# Mutations in a nanobody modelled against a glutaredoxin domain protein

The target is a glutaredoxin domain-containing protein from Bacillales, and the sequence used may be one domain of it. Its site is largely helical, with methionines and a phenylalanine among polar and charged residues.

Target sequence: MKVQMLTKDGCPKCTQLKMFLEMGLGDKYKEDIEVIHKAEKPEKYDELVALHSLQTAPVLICGDEVLMNTDPMKAEEFLRTRLGK

The binder is a 121-residue nanobody (VHH), numbered sequentially along its chain and not by an antibody scheme.

Starting binder sequence: DVQLQESGGGSVQAGGSLTLSCTASGLVSSIEWAGWYRQAPGKERELIATIDSDGVAVYKDSVQGRFIITRDNTGDNTKSTVTLQMNRLKPEDTAVYYCNTIQLSSKESTWGQGTRVTVSS

Predicted starting complex, target first:
């Protein structure tokens, strides 16, 4: 999977992004995104937070590139331009 | 069931304006997110404008400054209208335009059937 999505419980913007990817984009990128949930993968989550100096969730990560403002338009653009779909 | 009715499409000369409307009916809750997509002949459908429940709009670069998305929840949570004002239209804006809505509380997503916009030189 080329893209990592950092997410956590109690995060309305995480819920919005998840629903947009599923319902707005029809799961087009489902197999391209590794979901890293803080409660399920806390060590991996914390490692990525430290590596990229992250302050918020959700976040999309592709290699060294990070999208912290994950509104639907920016998220679609990030995924499309980096995954070629 | 939720139904979307798109309207406002048609033919216009370059430099002209059109207003598209997307009216959702049969809602069980308010629309929390709405987007306009377009599909030109032989191309993939592309997301061009979005608006969230707070009224925050975001645009694709190709339409930024020319298109305006707005929403109107005129006091009836079972009905909602999302509008796309298209100004300074170019022939490259020729496409079928689709509205999509997402209702987070009911976990439903609905698409309109599309409305054609033709921009001639």
């Amino acid at each position: 999977m080329k893209v990592q999505m950092l997410t956590k419980d109690g995060c309305p913007k995480c819920t919005q992004l998840k629903m947009f990817l599923e319902m707005g984009l029809g799961d087009k990128y489902k197999e391209d995104i590794e979901v890293i949930h803080k409660a399920e993968k806390p060590e991996k989550y914390d490692e990525l937070v430290a590596l990229h100096s992250l302050q918020t969730a959700p976040v999309l990560i592709c290699g060294d590139e990070v999208l912290m403002n994950t509104d639907p338009m920016k998220a679609e653009e990030f995924l499309r331009t980096r995954l070629g779909k | 069931d939720v139904q979307l009715q798109e309207s406002g499409g048609g033919s216009v000369q370059a430099g002209g304006s059109l207003t598209l409307s997307c009216t959702a009916s049969g809602l069980v809750s308010s629309i929390e997110w709405a987007g306009w997509y377009r599909q030109a002949p032989g191309k993939e459908r592309e997301l061009i404008a979005t608006i969230d429940s707070d009224g925050v709009a975001v645009y694709k670069d190709s339409v930024q400054g020319r298109f305006i998305i707005t929403r109107d929840n005129t006091g009836d949570n079972t009905k909602s209208t999302v509008t796309l004002q298209m100004n300074r239209l170019k022939p490259e804006d020729t496409a079928v335009y689709y509205c999509n809505t997402i209702q987070l509380s009911s976990k439903e997503s609905t698409w309109g059937q599309g409305t054609r916009v033709t921009v001639s030189s």

All structures and binding outcomes here are predictions, not measurements. Each mutant is built on the best design so far, the incumbent, and compared with it. Mutations arrive in groups, so their individual roles are inferences.

In the starting model, the binder's CDR3 lies against target Q16, M19, F20 and M23, while CDR1 meets F20 and P72, and CDR2 meets D71 and M73. Framework L47 also contacts target F20 and M73, and framework E44 forms a salt bridge with target K28.

## T50->I and Y59->W

With T50->I and Y59->W, predicted binding comes out weaker than for the incumbent. In CDR2, T50 rests against target M73, which Y59 only grazes. Both replacements are larger and might crowd this methionine, but the mutant has no reliable pose to confirm that.

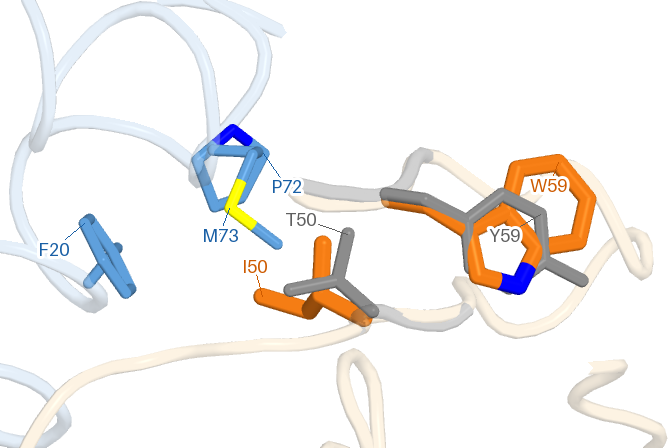
T50->I and Y59->W overlaid on the incumbent's pose near target F20, P72 and M73, with old side chains gray, new ones orange and target residues blue. Only one of the repeated predictions is pictured each time, with dashes for its possible hydrogen bonds; the description keeps to bonds found in a majority of the models.

## W33->M and E108->I

The W33->M and E108->I mutations compromise predicted affinity. W33 in CDR1 covers target F20 and P72, whereas E108 in CDR3 just brushes M23. The mutant's placement is uncertain, but a flexible methionine plausibly substitutes poorly for the broad indole ring.

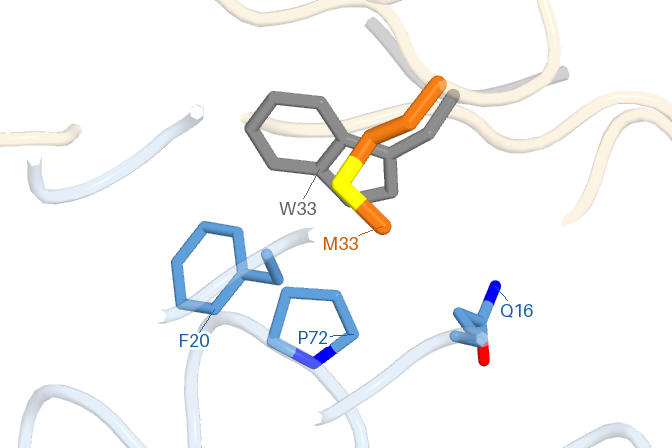
W33->M near target Q16, F20 and P72.

## L104->V and E108->R

The model suggests that L104->V and E108->R leave the binder gripping the target more tightly. In CDR3, L104 contacts target Q16 and M19, while the shorter valine settles against P12, T15 and Q16. Position 108 trades a marginal contact with M23 for one with M19, so the valine's fit is the more visible explanation. Both mutations are carried forward.

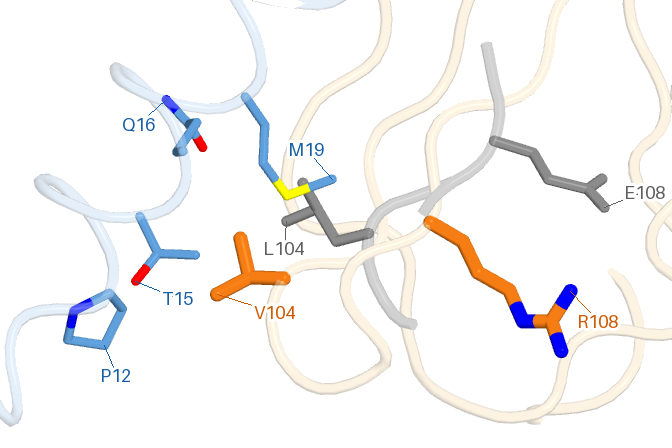
L104->V and E108->R with target P12, T15, Q16 and M19.

## D52->G, I102->D and K107->R

Introducing D52->G, I102->D and K107->R greatly decreases predicted affinity, and no dependable pose emerges. D52 in CDR2 and K107 in CDR3 only skim target K13 and M19, respectively. I102 in CDR3 sits on M19 and F20, where burying a carboxylate would probably be costly.

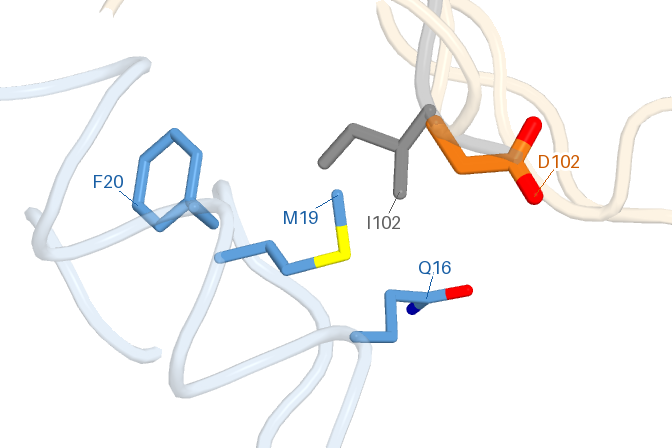
I102->D overlaid on the incumbent's pose beside target Q16, M19 and F20.

## I102->M, V104->L and S109->R

For I102->M, V104->L and S109->R, predicted binding is sharply weakened relative to the incumbent. These CDR3 positions contact target M19 and F20, the P12/T15/Q16 patch, and M23, respectively. All three side chains lengthen, which may disturb the loop's fit, although the mutant cannot be placed with confidence.

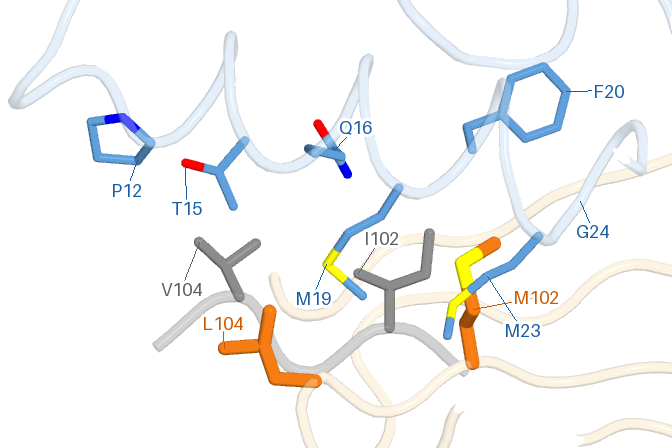
I102->M and V104->L near target P12, T15, Q16, M19 and F20.

## V56->N, I102->L and K107->F

In the V56->N, I102->L and K107->F mutant, the binder's modelled hold on the target is stronger. K107 hardly reaches target M19, but phenylalanine spreads across T15, M19 and M23, and aromatic rings generally pair well with methionine. Binder V104 also gains M19, while L102 keeps M19 and, like W33, loses F20. CDR2 position 56 makes no persistent contact either way. The ring is the likeliest contributor, and all three mutations are kept.

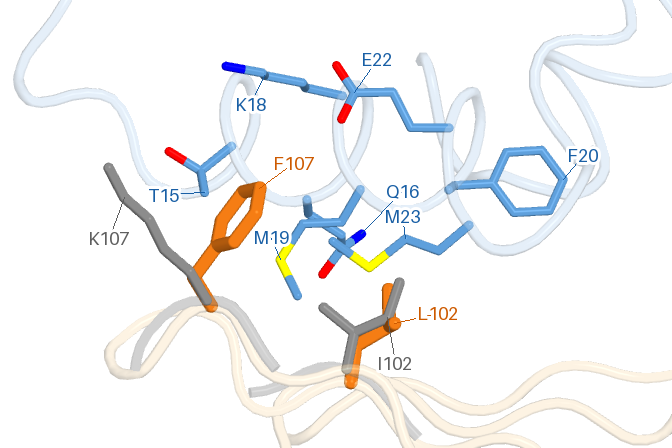
K107->F and I102->L with target T15, M19, F20 and M23.

## V104->F and F107->W

With V104->F and F107->W, predicted binding comes out far weaker. V104 and F107 share target T15 and M19, so enlarging both may overfill this stretch of helix. The mutant yields no trustworthy pose.

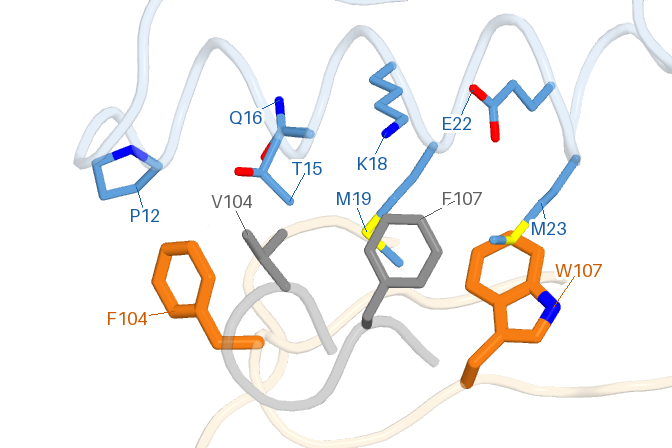
V104->F and F107->W overlaid on the incumbent's pose near target T15, Q16, M19 and M23.

## E32->Y, F107->R and R108->G

The E32->Y, F107->R and R108->G mutations severely compromise predicted affinity and leave the pose unresolved. E32 in CDR1 and R108 lie at the fringe, near target Q16 and M19, respectively. Removing the ring from T15, M19 and M23 probably hurts, and glycine may also loosen CDR3.

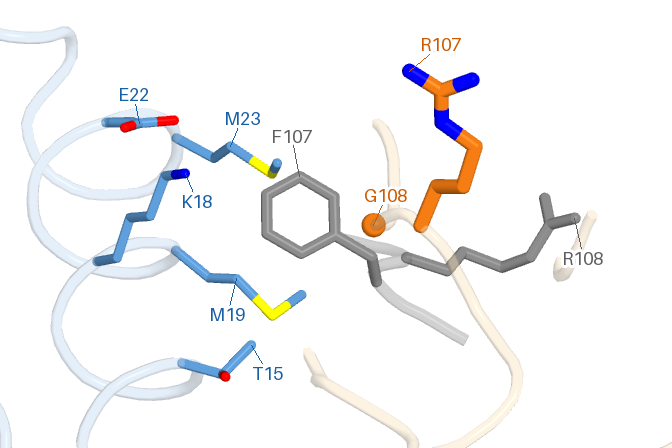
F107->R and R108->G overlaid on the incumbent's pose beside target T15, M19 and M23.

## W33->Y and R108->N

W33->Y and R108->N are expected to leave the binder holding the target much less tightly. W33 here spans target Q16 and P72, while R108 scarcely meets M19. No firm pose is available, but this loss and the earlier one with methionine suggest that tryptophan's size or shape matters.

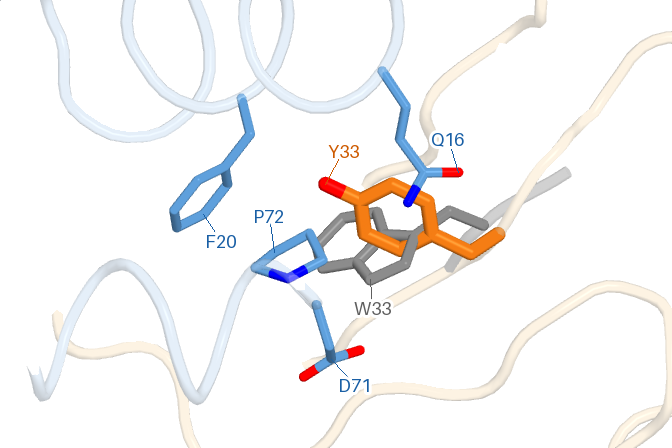
W33->Y overlaid on the incumbent's pose near target Q16, F20, D71 and P72.

## E32->Q and V104->A

Introducing E32->Q and V104->A markedly decreases predicted affinity. E32 only brushes target Q16, whereas V104 fits against T15, Q16 and M19. Alanine lacks valine's two methyl branches and may underfill that space, though the mutant's position is uncertain.

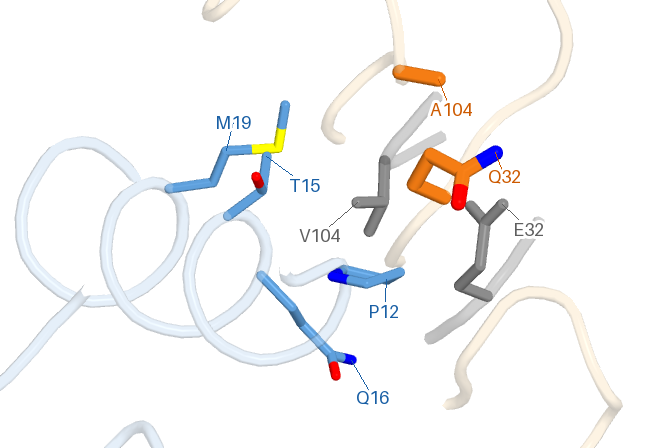
V104->A and E32->Q near target P12, T15, Q16 and M19.

## V104->Y and S109->T

For V104->Y and S109->T, computed binding is greatly weakened, with no credible pose. Tyrosine, like phenylalanine, may be too large for valine's place on target T15, Q16 and M19. Threonine also adds a methyl group where S109 meets M23.

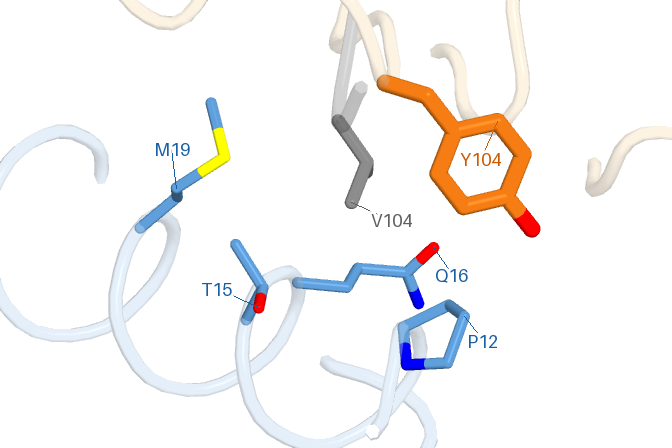
V104->Y overlaid on the incumbent's pose beside target P12, T15, Q16 and M19.

## E32->N, V58->S and Q103->E

In the E32->N, V58->S and Q103->E mutant, the predicted hold on the target is stronger. In CDR2, serine preserves V58's contact with target M73 and adds a hydrogen bond to D71, a plausible source of the gain. Position 32 and CDR3 position 103 remain marginal, at Q16 and M19. Binder W33 and L102 regain target F20, while V104 loses M19. This mutant becomes the incumbent.

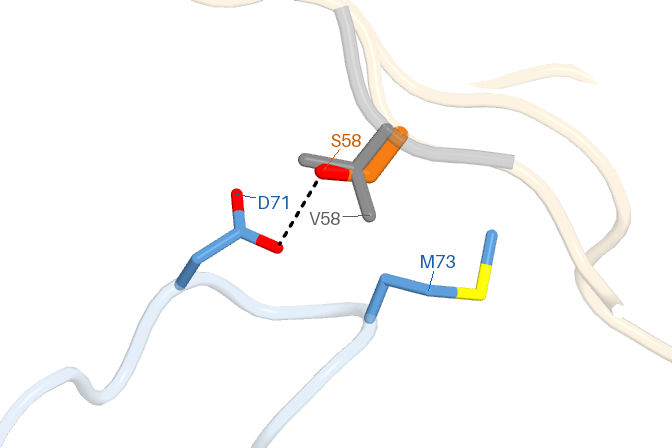
V58->S with target D71 and M73.

## N32->E, L102->F and R108->P

With N32->E, L102->F and R108->P, modelled binding comes out much weaker and the pose is undetermined. Phenylalanine may crowd target M19 and F20, where L102 fits. The other two positions make little contact, but proline could distort the CDR3 backbone.

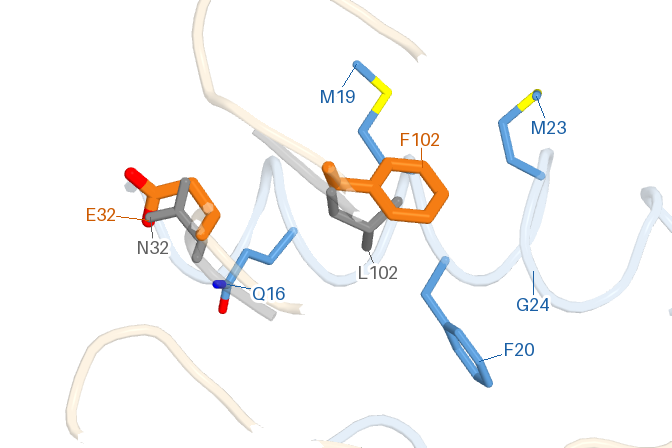
L102->F and N32->E near target Q16, M19 and F20.

## Y59->R and V104->S

The Y59->R and V104->S mutations heavily compromise predicted affinity. Small, polar serine probably cannot replace valine's nonpolar contact with target P12, T15 and Q16. Y59 only grazes M73, and without a reliable pose its share of the loss is unclear.

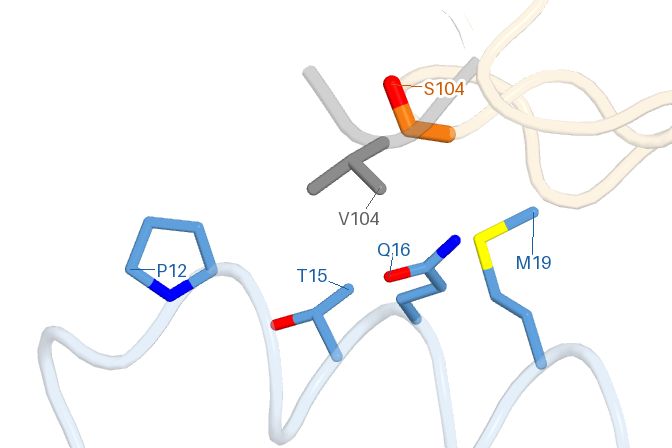
V104->S near target P12, T15, Q16 and M19.

## T50->S and S58->N

By prediction, T50->S and S58->N leave the binder attached more tightly. Like S58, N58 hydrogen-bonds to target D71 and lies against M73. S50 only skims those two residues, giving up threonine's firmer M73 contact, and binder D52 now sits near the like-charged D71. These contacts do not explain the gain. Both mutations are retained.

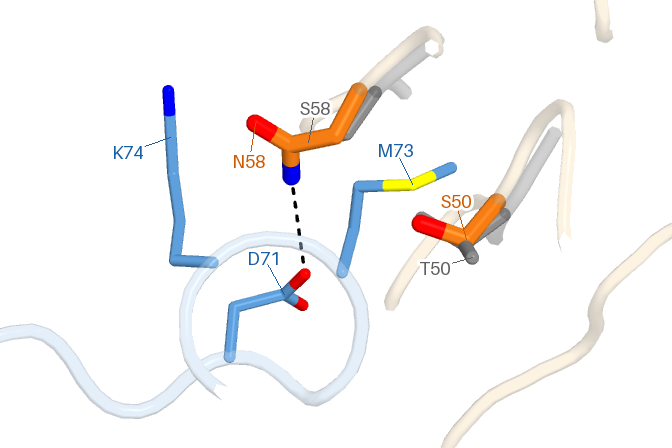
S58->N and T50->S with target D71, M73 and K74.

## N58->Y, Y59->R and S109->E

Introducing N58->Y, Y59->R and S109->E steeply decreases predicted affinity, leaving no secure pose. Tyrosine may be too bulky to reproduce N58's hydrogen bond to target D71. Y59's faint M73 contact is also at stake, and glutamate brings a charge to where S109 meets nonpolar M23.

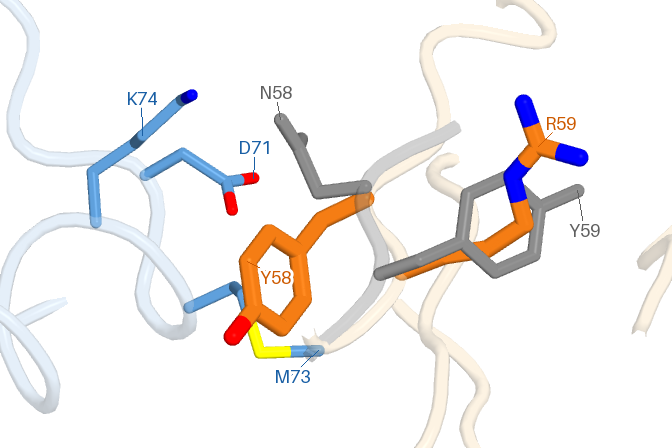
N58->Y and Y59->R overlaid on the incumbent's pose near target D71, M73 and K74.

## N58->D and R108->S

For N58->D and R108->S, predicted binding is about unchanged. Aspartate keeps target M73 and forms a salt bridge with K74, but the hydrogen bond to D71 gives way to a like-charge approach, and these effects may cancel. Position 108 still just brushes M19, and binder F107 gains target K18. The incumbent stays.

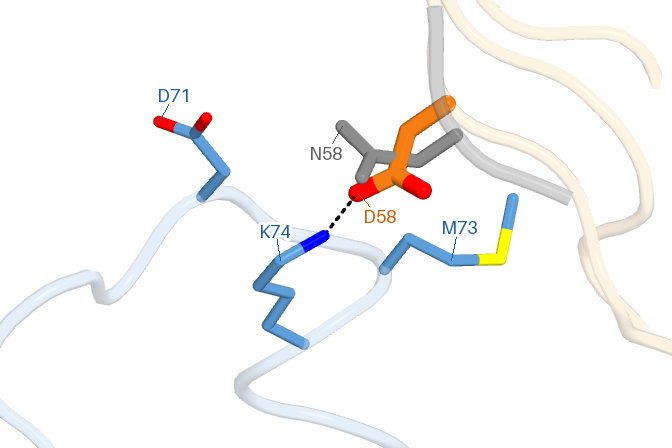
N58->D with target D71, M73 and K74.

## N58->L, Y59->F and S109->N

In the N58->L, Y59->F and S109->N mutant, the predicted hold on the target is far weaker. Leucine's side chain cannot hydrogen-bond to target D71, Y59 loses its hydroxyl, and position 109 grows beside M23. With no convincing pose, the cause remains open.

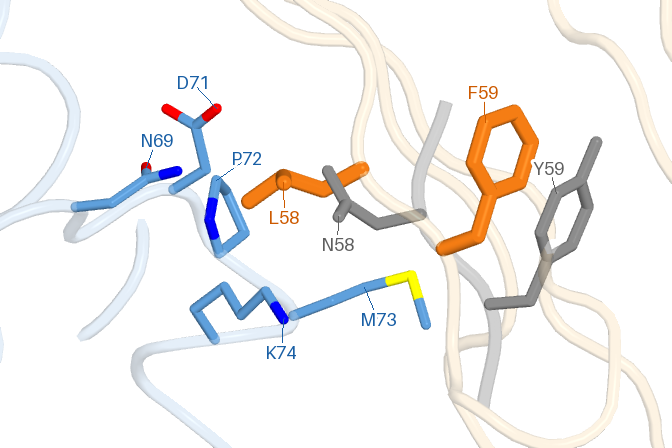
N58->L and Y59->F near target D71, M73 and K74.

## The resulting design and the target's preferences

The best design is the incumbent formed by T50->S and S58->N. It has a confidently modelled interface and is predicted to bind far better than the start, from which it differs by E32->N, T50->S, V56->N, V58->N, I102->L, Q103->E, L104->V, K107->F and E108->R.

Final binder sequence: DVQLQESGGGSVQAGGSLTLSCTASGLVSSINWAGWYRQAPGKERELIASIDSDGNANYKDSVQGRFIITRDNTGDNTKSTVTLQMNRLKPEDTAVYYCNTLEVSSFRSTWGQGTRVTVSS

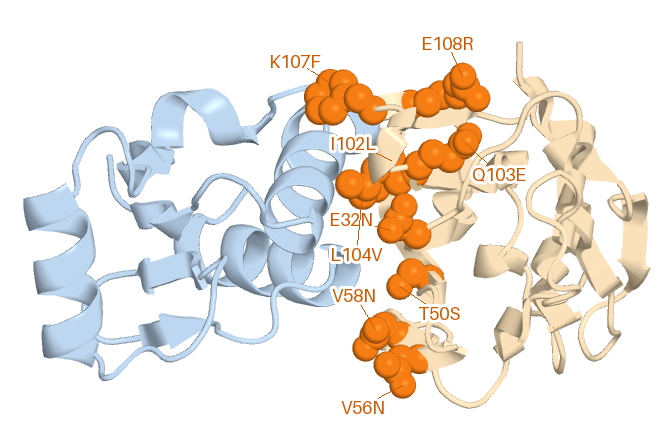
The final complex, with the target pale blue, the binder pale orange and side chains that differ from the start as orange spheres.

The predictions favor closely sized nonpolar side chains in CDR3: leucine or isoleucine at 102 for target M19 and F20, valine at 104 for P12, T15 and Q16, and phenylalanine at 107 for T15, M19 and M23. They also favor keeping S109 against M23 and W33, which ends up contacting Q16, F20 and P72 and hydrogen-bonding to D71. Binder position 58 suits a compact polar residue, such as asparagine, that can bond to D71 while touching M73.

The framework supports these contacts, with L47 on target F20 and M73, E44 paired with K28, and R45 hydrogen-bonded to the G24 backbone. Like charges remain between binder D52, K60 and D61 and target D71, R80 and E77, respectively, and relieving them in this design is untested.

The predictions argue against charged or aromatic residues at 102, larger or smaller residues at 104, arginine or tryptophan at 107, bulk at 58 and 109, and replacing W33 or Y59. Each warning rests on combined mutations, so it is firmest where losses recur, as at position 104.